The nanobody covered a surface of the ribonuclease E inhibitor RraB, from Gammaproteobacteria, made up of exposed β-strands, an adjoining helix and nearby loops. All structures were computed, and the effect of each swap was judged from the modelled interface, not measured.

Target sequence: MNIRTFLLGLIIANSYAYGADMRDILGKKITLDSLNEMFQNIKNETSWNISGPMLWGYFFTHHEPQKLEQAAEVLIKQGYKYVDIYLSDKDDPNEPDIYWLHVEKVEIHSPKTLDKRNDELYIFANKYALDSYDGMDVGPVKQ

Starting nanobody: EVQLVESGGGVVQPGGSLRLSCVASRIFSINQKMAWYRQTPGNQRDWLATISGDESVKYADSVKGRFTVSRDNAKNTVYLQMNSLRPEDTALYYCRDRELHYWGQGTLVTVSS

Folding the sequences together gives this model.
Amino acid sequence: MNIRTFLLGLIIANSYAYGADMRDILGKKITLDSLNEMFQNIKNETSWNISGPMLWGYFFTHHEPQKLEQAAEVLIKQGYKYVDIYLSDKDDPNEPDIYWLHVEKVEIHSPKTLDKRNDELYIFANKYALDSYDGMDVGPVKQ
Amino acid sequence: EVQLVESGGGVVQPGGSLRLSCVASRIFSINQKMAWYRQTPGNQRDWLATISGDESVKYADSVKGRFTVSRDNAKNTVYLQMNSLRPEDTALYYCRDRELHYWGQGTLVTVSS
Repeated sequence: MNIRTFLLGLIIANSYAYGADMRDILGKKITLDSLNEMFQNIKNETSWNISGPMLWGYFFTHHEPQKLEQAAEVLIKQGYKYVDIYLSDKDDPNEPDIYWLHVEKVEIHSPKTLDKRNDELYIFANKYALDSYDGMDVGPVKQ
Repeated sequence: EVQLVESGGGVVQPGGSLRLSCVASRIFSINQKMAWYRQTPGNQRDWLATISGDESVKYADSVKGRFTVSRDNAKNTVYLQMNSLRPEDTALYYCRDRELHYWGQGTLVTVSS
């Protein structure tokens, strides 16, 4: 057995076994399957046209609100609308403070395009050293 | 614009039960925390319970054992089951999530003989 062939096989197996996918490294929790289920539930339980323009909200967390202010400035330049930065409610007053950044955008999404948008926002949170990108919500466009 | 709609309030005798519902006008990705609060005139809103994304629930001592929170994620609805109601439970009841900064109108619960 060639030592180079064995070592190459080990390197490939180690990379695969550790999940070198950038999504896993970035702590991605929202899967395409969960987005498919979300869209199906909206179609079944609301009168919304989820395949059309909707108001999508996007949420980040951090322990320092100043970091979220800086992130918000970048997101505004990327076409997001700033909504707020706020302190999360705590169940236990001894838990550390967690702040939320809420931005929003009117967009048309499918599960696949939203999955790609989520990847972009996970990367954004990592780039700006935020504690997390913590997901999105959706509702009708405001009249 | 109303972002959360509480319902199910009403007038009930002491010892009675009510089930409140909270329907969000926005649908969030899974794992959101939702909480119930109540308020009497002239006082701060009191936290009652929080249901986390994994469906675990924390309760305030004042309602533990009497109130139960549950969730139907497919309907985007959170419930507050209130049992063994007392006159001091009379209040305006609100639900809230971490993304909403506004309080709705709430749903009134009156416990009186």

Residues were numbered sequentially along each chain, not by an antibody scheme. Each variant was made from, and compared with, the best design so far, called the template. Swaps always refer to the nanobody.

## Variant 1

Q32Y in CDR1 and R98L in CDR3 replaced residues that only grazed the target's D134 and Y86, respectively. Predicted binding was much weaker. No reliable pose emerged, and the sparse original contacts did not explain why.

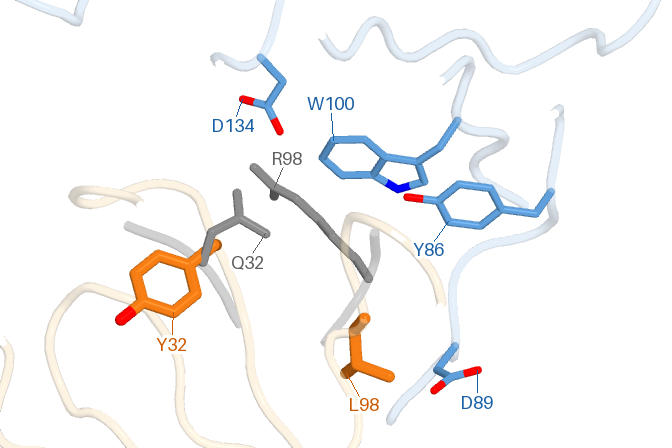
R98L and Q32Y laid onto the earlier pose near target Y86, D89, W100 and D134, with old side chains gray, new ones orange and target residues blue. Here and below, any dashes link polar atoms that lie close in one sampled model; the text counts only contacts that most of the models share.

## Variant 2

I27Y changed a CDR1 residue that lay against the target's I42 and W48 and shared a backbone hydrogen bond with V138. E99V changed a CDR3 residue whose backbone bonded to target Y86. The modelled interaction got stronger, and this became the template.

In an adjusted pose, Y27 kept the old contacts and added target T46, while V99 kept its bond and reached target F59 and W100. Fuller coverage of nonpolar surface probably helped, though neither swap was tested alone.

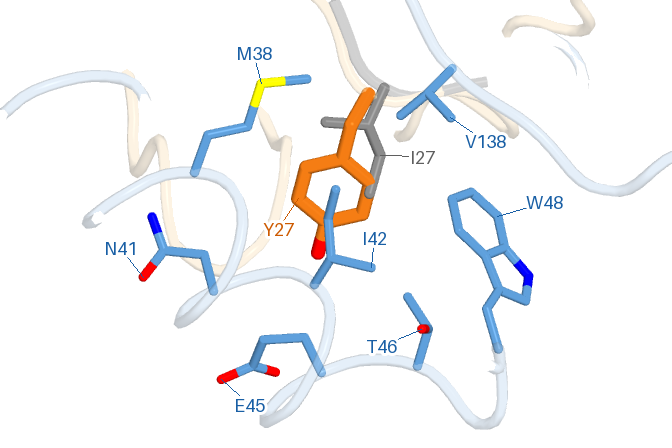
I27Y beside target I42, T46, W48 and V138.

## Variant 3

R26L, R98Y and L100W came next. In CDR1, R26 had formed a salt bridge with target D137 and a hydrogen bond to the L55 backbone. R98 had paired with target D91, and L100 had touched target F59. The swaps were predicted to destabilize the complex severely. The model found no dependable placement, plausibly because two charge pairs were gone.

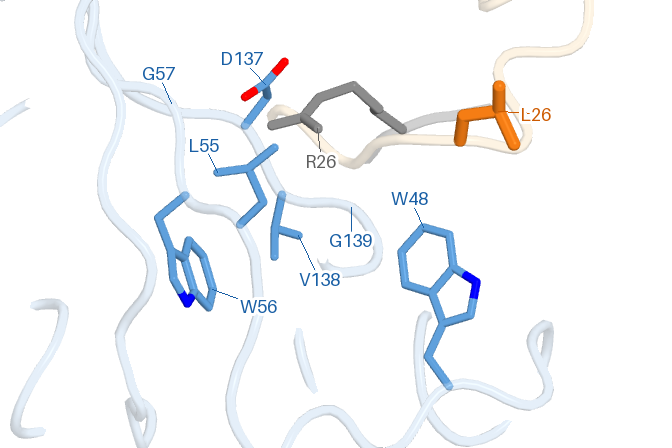
R26L laid onto the earlier pose near target L55, D137, V138 and G139.

## Variant 4

R26K and Y27T altered the neighbors of target D137 and of the I42/W48 patch, while N31I replaced a residue that skimmed target I30 and D134. This variant scored far below the template and lacked a trustworthy pose. Lysine kept the charge but may not have reproduced arginine's hydrogen bonding, and threonine offered much less surface than tyrosine.

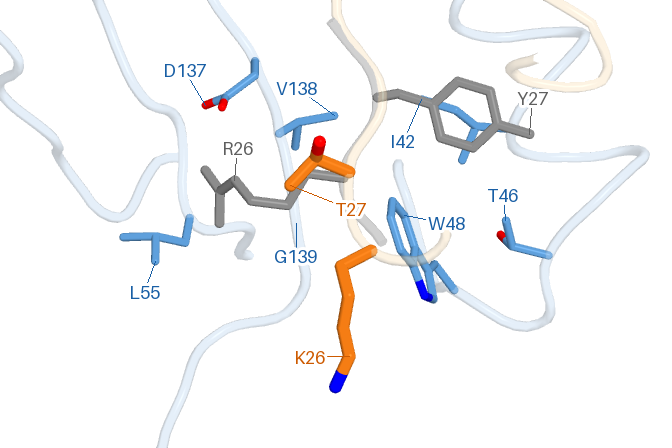
Y27T and R26K with target I42, W48, L55 and D137.

## Variant 5

I30V shortened a CDR1 side chain touching target S34, R96G removed a CDR3 partner of target D89, and V99I enlarged the residue against target F59 and W100. Together they were expected to reduce affinity. V30 met target I30, M38 and M136, and I99 kept valine's contacts, but G96 made no lasting contact. The missing salt bridge was the likeliest cost.

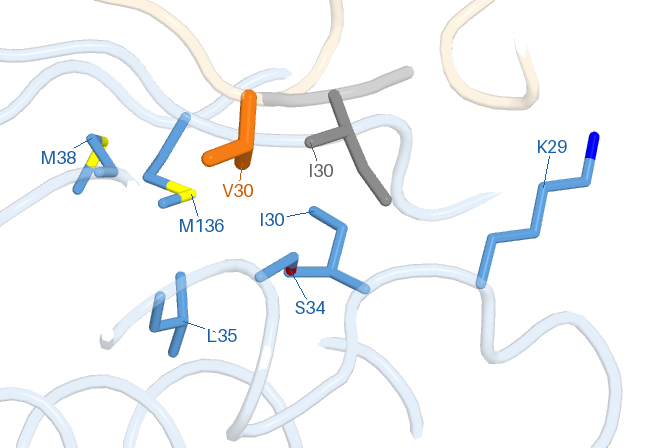
I30V among target I30, S34, M38 and M136.

## Variant 6

Y27P and F28V replaced adjacent CDR1 rings, which had rested on the target's I42/W48 patch and D137, respectively. The modelled interaction got much weaker, and no pose could be assigned with confidence. Proline has no backbone NH and restricts loop shape, so it may have disrupted the pairing with target V138.

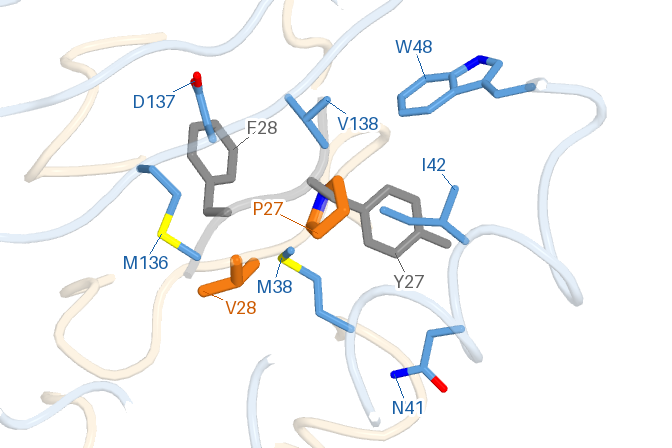
Y27P and F28V near target I42, W48, D137 and V138.

## Variant 7

I30N, V99D and L100R put polar groups in place of side chains touching target S34, F59/W100 and F59, respectively. The combination was predicted to stabilize the complex and was carried forward.

N30 hydrogen-bonded to target D134, and R100 formed a salt bridge with it while staying against F59. D99 kept the backbone bond to target Y86. Elsewhere, the binder's S29 regained a bond to target M136, and its K33 paired with target D91. Supplying partners for the acidic D134 may have outweighed several bonds and contacts lost around target D89 and D91.

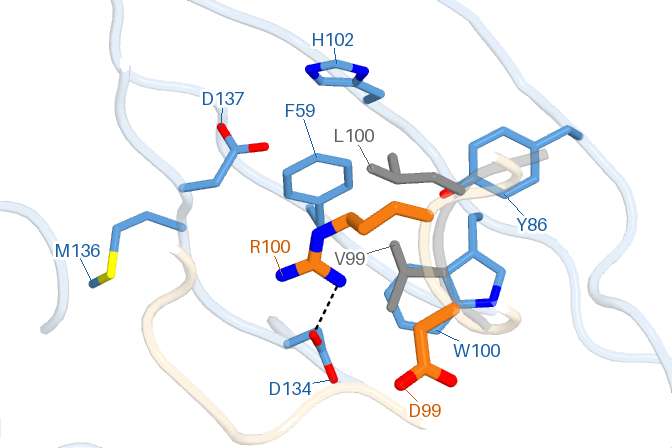
L100R and V99D near target F59, Y86, W100 and D134.

## Variant 8

Y27I restored isoleucine against target I42 and W48, and F28R changed the residue on target D137. S29V replaced a serine that bonded to the target's M136 backbone through both its own backbone and its side chain. Predicted binding was weaker. I27 and R28 kept the old partners, whereas V29 touched target I30, S34, L35, M38 and M136 but lost both bonds. Extra nonpolar contact apparently did not make up for them.

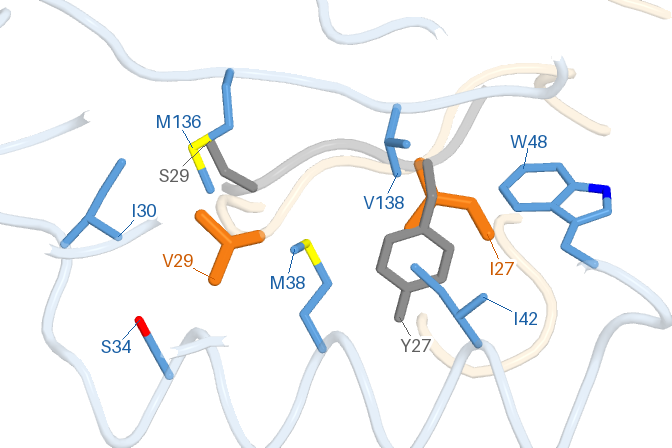
Y27I and S29V near target M38, I42, W48 and M136.

## Variant 9

S29F replaced the same serine at target M136, and R98N removed salt bridges to target D89 and D91. The pair scored below the template. F29 reached target L35, M38, W56 and L114 but kept only the backbone-to-backbone bond. N98 scarcely met the acidic loop, and the binder's R100 lost target D134. Lost polar contacts probably outweighed the new packing.

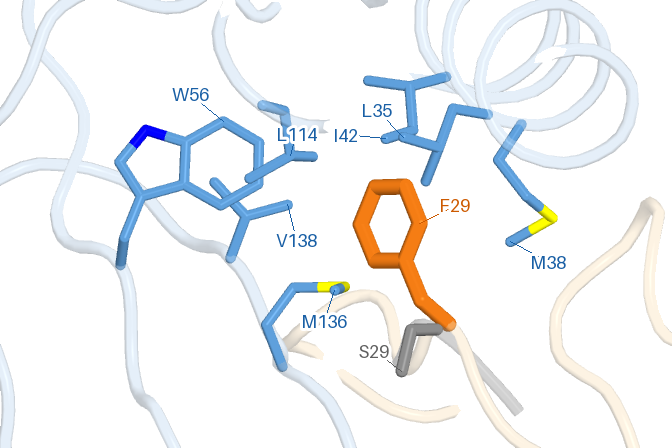
S29F among target L35, M38, W56, L114 and M136.

## Variant 10

S29N changed the partner of target M136, and T50S trimmed a CDR2 residue that only brushed target D91. The swaps were expected to reduce affinity. S50 remained marginal, but N29 lost both bonds to M136, and the binder's D99 came near the like-charged target D134. Polarity alone seemed insufficient at position 29.

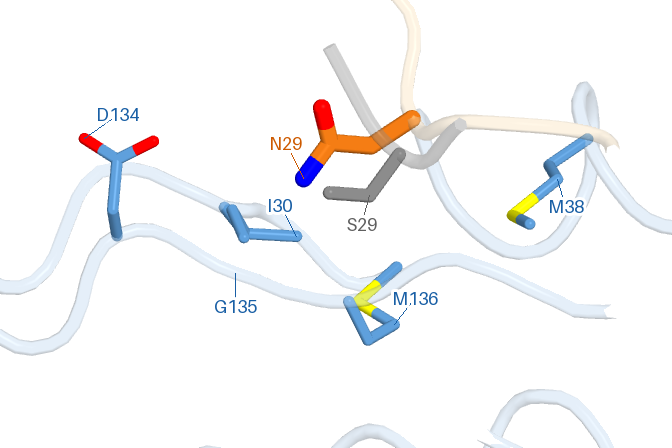
S29N beside target D134, G135 and M136.

## Variant 11

R26F, Y27I and N30R changed residues contacting target D137, I42/W48 and D134, respectively. The modelled interaction weakened sharply. The binder moved: F26 touched D137 without a salt bridge, I27 slid toward target M38 and M136, and R30 approached the positive target K29. The binder's S29 also lost its bonds, suggesting that CDR1 had slipped out of register.

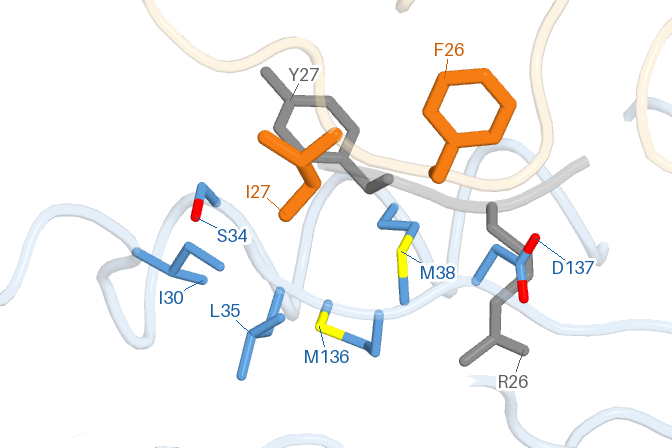
Y27I and R26F near target M38, M136 and D137, with the old binder laid onto the new pose.

## Variant 12

Y27I, at the target's I42 and W48, was paired with H101G, which removed a CDR3 ring lying against target Y86. This was predicted to destabilize the complex. I27 kept its partners and backbone bond, while G101 had no steady partner. Losing the histidine contact, the bulk of tyrosine, or both could have been responsible.

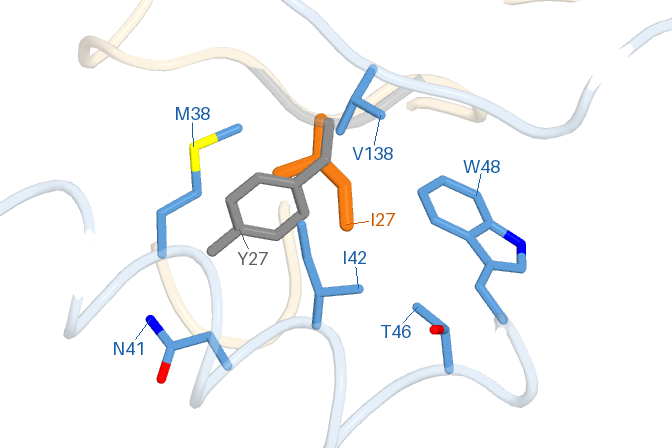
Y27I beside target I42, W48 and V138.

## Variant 13

Y27L changed the residue on target I42 and W48, and R96N removed the charge paired with target D89. Predicted binding was far weaker. In a displaced pose, L27 lay on target S34, M38 and M136, N96 held no contact, and the binder's R26 lost its bonds to target L55 and D137. Both loops seemed to have lost anchors.

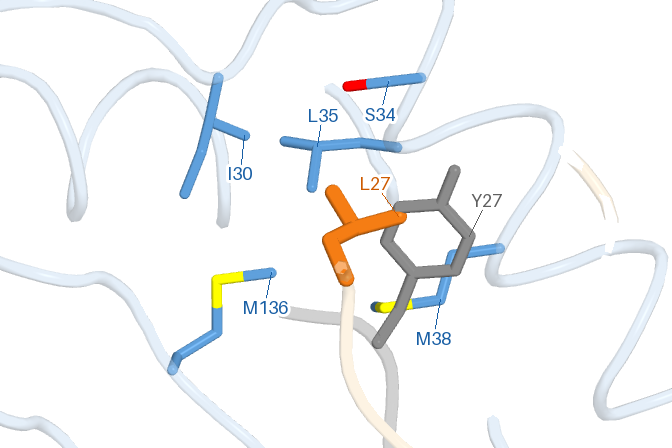
Y27L near target S34, M38 and M136, with the old binder laid onto the new pose.

## Variant 14

Y27S, R96S and R100I replaced the partners of target I42/W48, D89 and F59/D134, respectively. The variant scored far below the template. It docked differently, with S27 bonded to target S34, S96 disengaged and I100 touching only target F59. Removing a ring and two salt bridges probably left too little to hold the earlier pose.

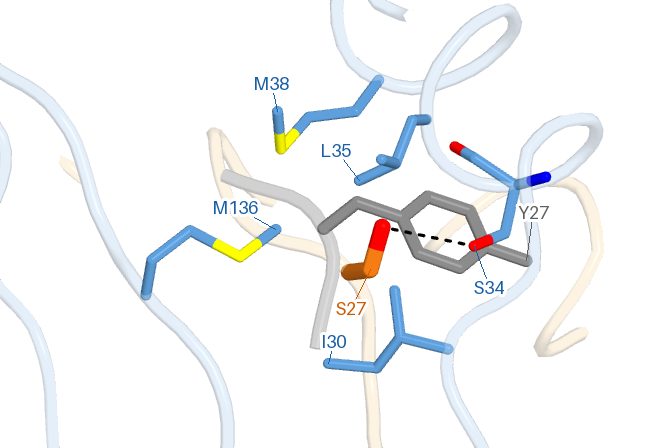
Y27S near target I30 and S34, with the old binder laid onto the new pose.

## Variant 15

S29F changed the serine at target M136, while R96M and R98D replaced both arginines facing target D89 and D91. These swaps were expected to reduce affinity greatly. F29 kept one bond to M136, but neither M96 nor D98 held a contact, and the binder's K33 lost its salt bridge. The acidic loop probably repelled the new aspartate.

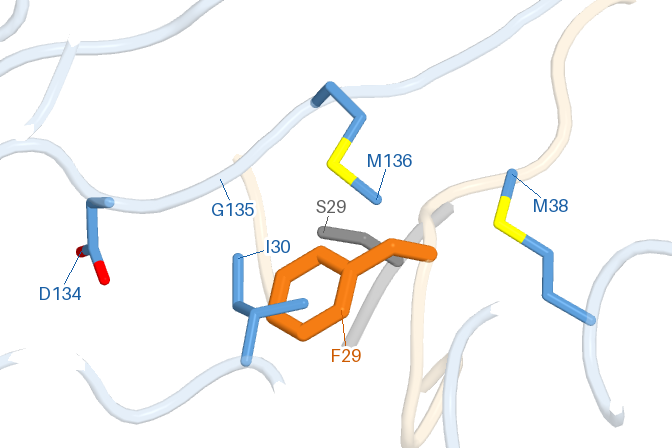
S29F near target I30, M38 and M136.

## Variant 16

K33R and R98K exchanged basic residues that paired with target D91 and D89/D91, respectively. R100L restored leucine where arginine had met target F59 and D134. Predicted binding was stronger, making this the new template.

R33 kept the salt bridge and added hydrogen bonds to target S88 and the D89 backbone. K98 still paired with D91. L100 gave up D134, but the binder's F28 now reached target F59, W100 and M136. Arginine's extra bonding and a better-seated F28 may both have contributed.

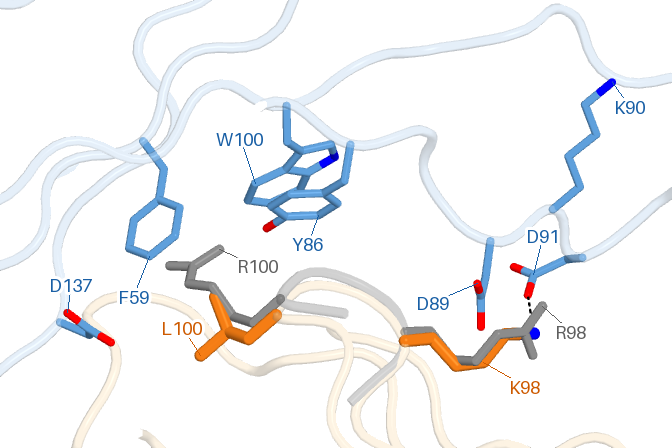
R98K and R100L near target F59, D89 and D91.

## Variant 17

Y27M replaced the ring on target I42, T46 and W48, and S29F again replaced the serine at target M136. The modelled interaction got markedly weaker. M27 traded T46 for target M38. F29 reached target L35, M38 and W56 but lacked the side-chain bond, and the binder's F28 lost target W100. These modest contact changes did not fully explain so large a drop.

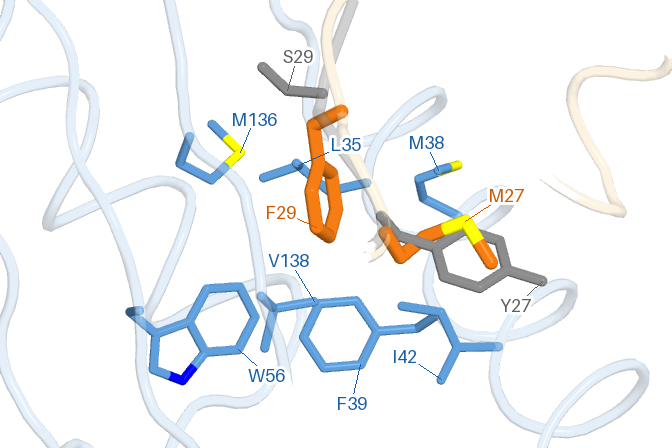
Y27M and S29F near target M38, I42, W56 and M136.

## Variant 18

R26M, R33K and L100F changed residues contacting target L55/D137, S88/D89/D91 and F59, respectively. The result scored below the template. The binder shifted, placing M26 on target I42, E45 and T46 and taking Y27 off its patch. K33 paired with target E95, and F100 added target W100 and D137. Losing R26 may have let CDR1 slide.

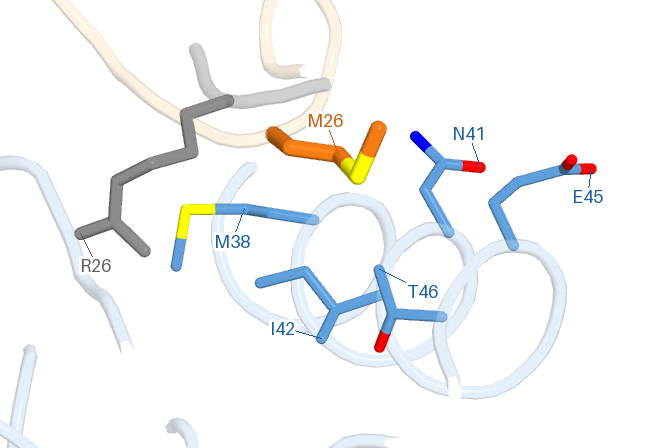
R26M near target I42, E45 and T46, with the old binder laid onto the new pose.

## What the predictions favored

Variant 16 was the best overall. It carried I27Y, I30N, K33R, R98K and E99D, had a confidently modelled interface, and scored far above the starting nanobody.

Final nanobody: EVQLVESGGGVVQPGGSLRLSCVASRYFSNNQRMAWYRQTPGNQRDWLATISGDESVKYADSVKGRFTVSRDNAKNTVYLQMNSLRPEDTALYYCRDKDLHYWGQGTLVTVSS

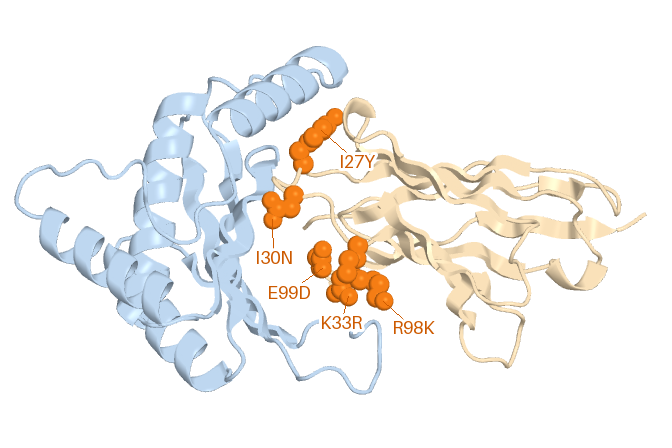
The final complex, with the target pale blue, the binder pale orange and side chains that differ from the start as orange spheres.

Because swaps always came in groups, preferences at single positions remained inferences. The predictions favored a CDR1 aligned along the target's D134–G139 strand. This meant arginine at 26 for target D137 and L55, tyrosine at 27 over target I42, T46 and W48, and phenylalanine at 28 against target F59 and W100. Serine at 29 and asparagine at 30 supplied hydrogen bonds to target M136 and D134.

At the target's acidic D89/D91 loop, the models favored positive side chains: R33, R96 and lysine or arginine at 98. The binder's H101 lay against target Y86. Positions 99 and 100 were more tolerant, with valine or aspartate at 99 and leucine or arginine at 100 all appearing in improved designs.

The predictions argued against replacing R26 or R96, removing the positive charge at 98, or giving up the ring at 27. They also disfavored trading S29 for a larger side chain, even one that touched more of the target.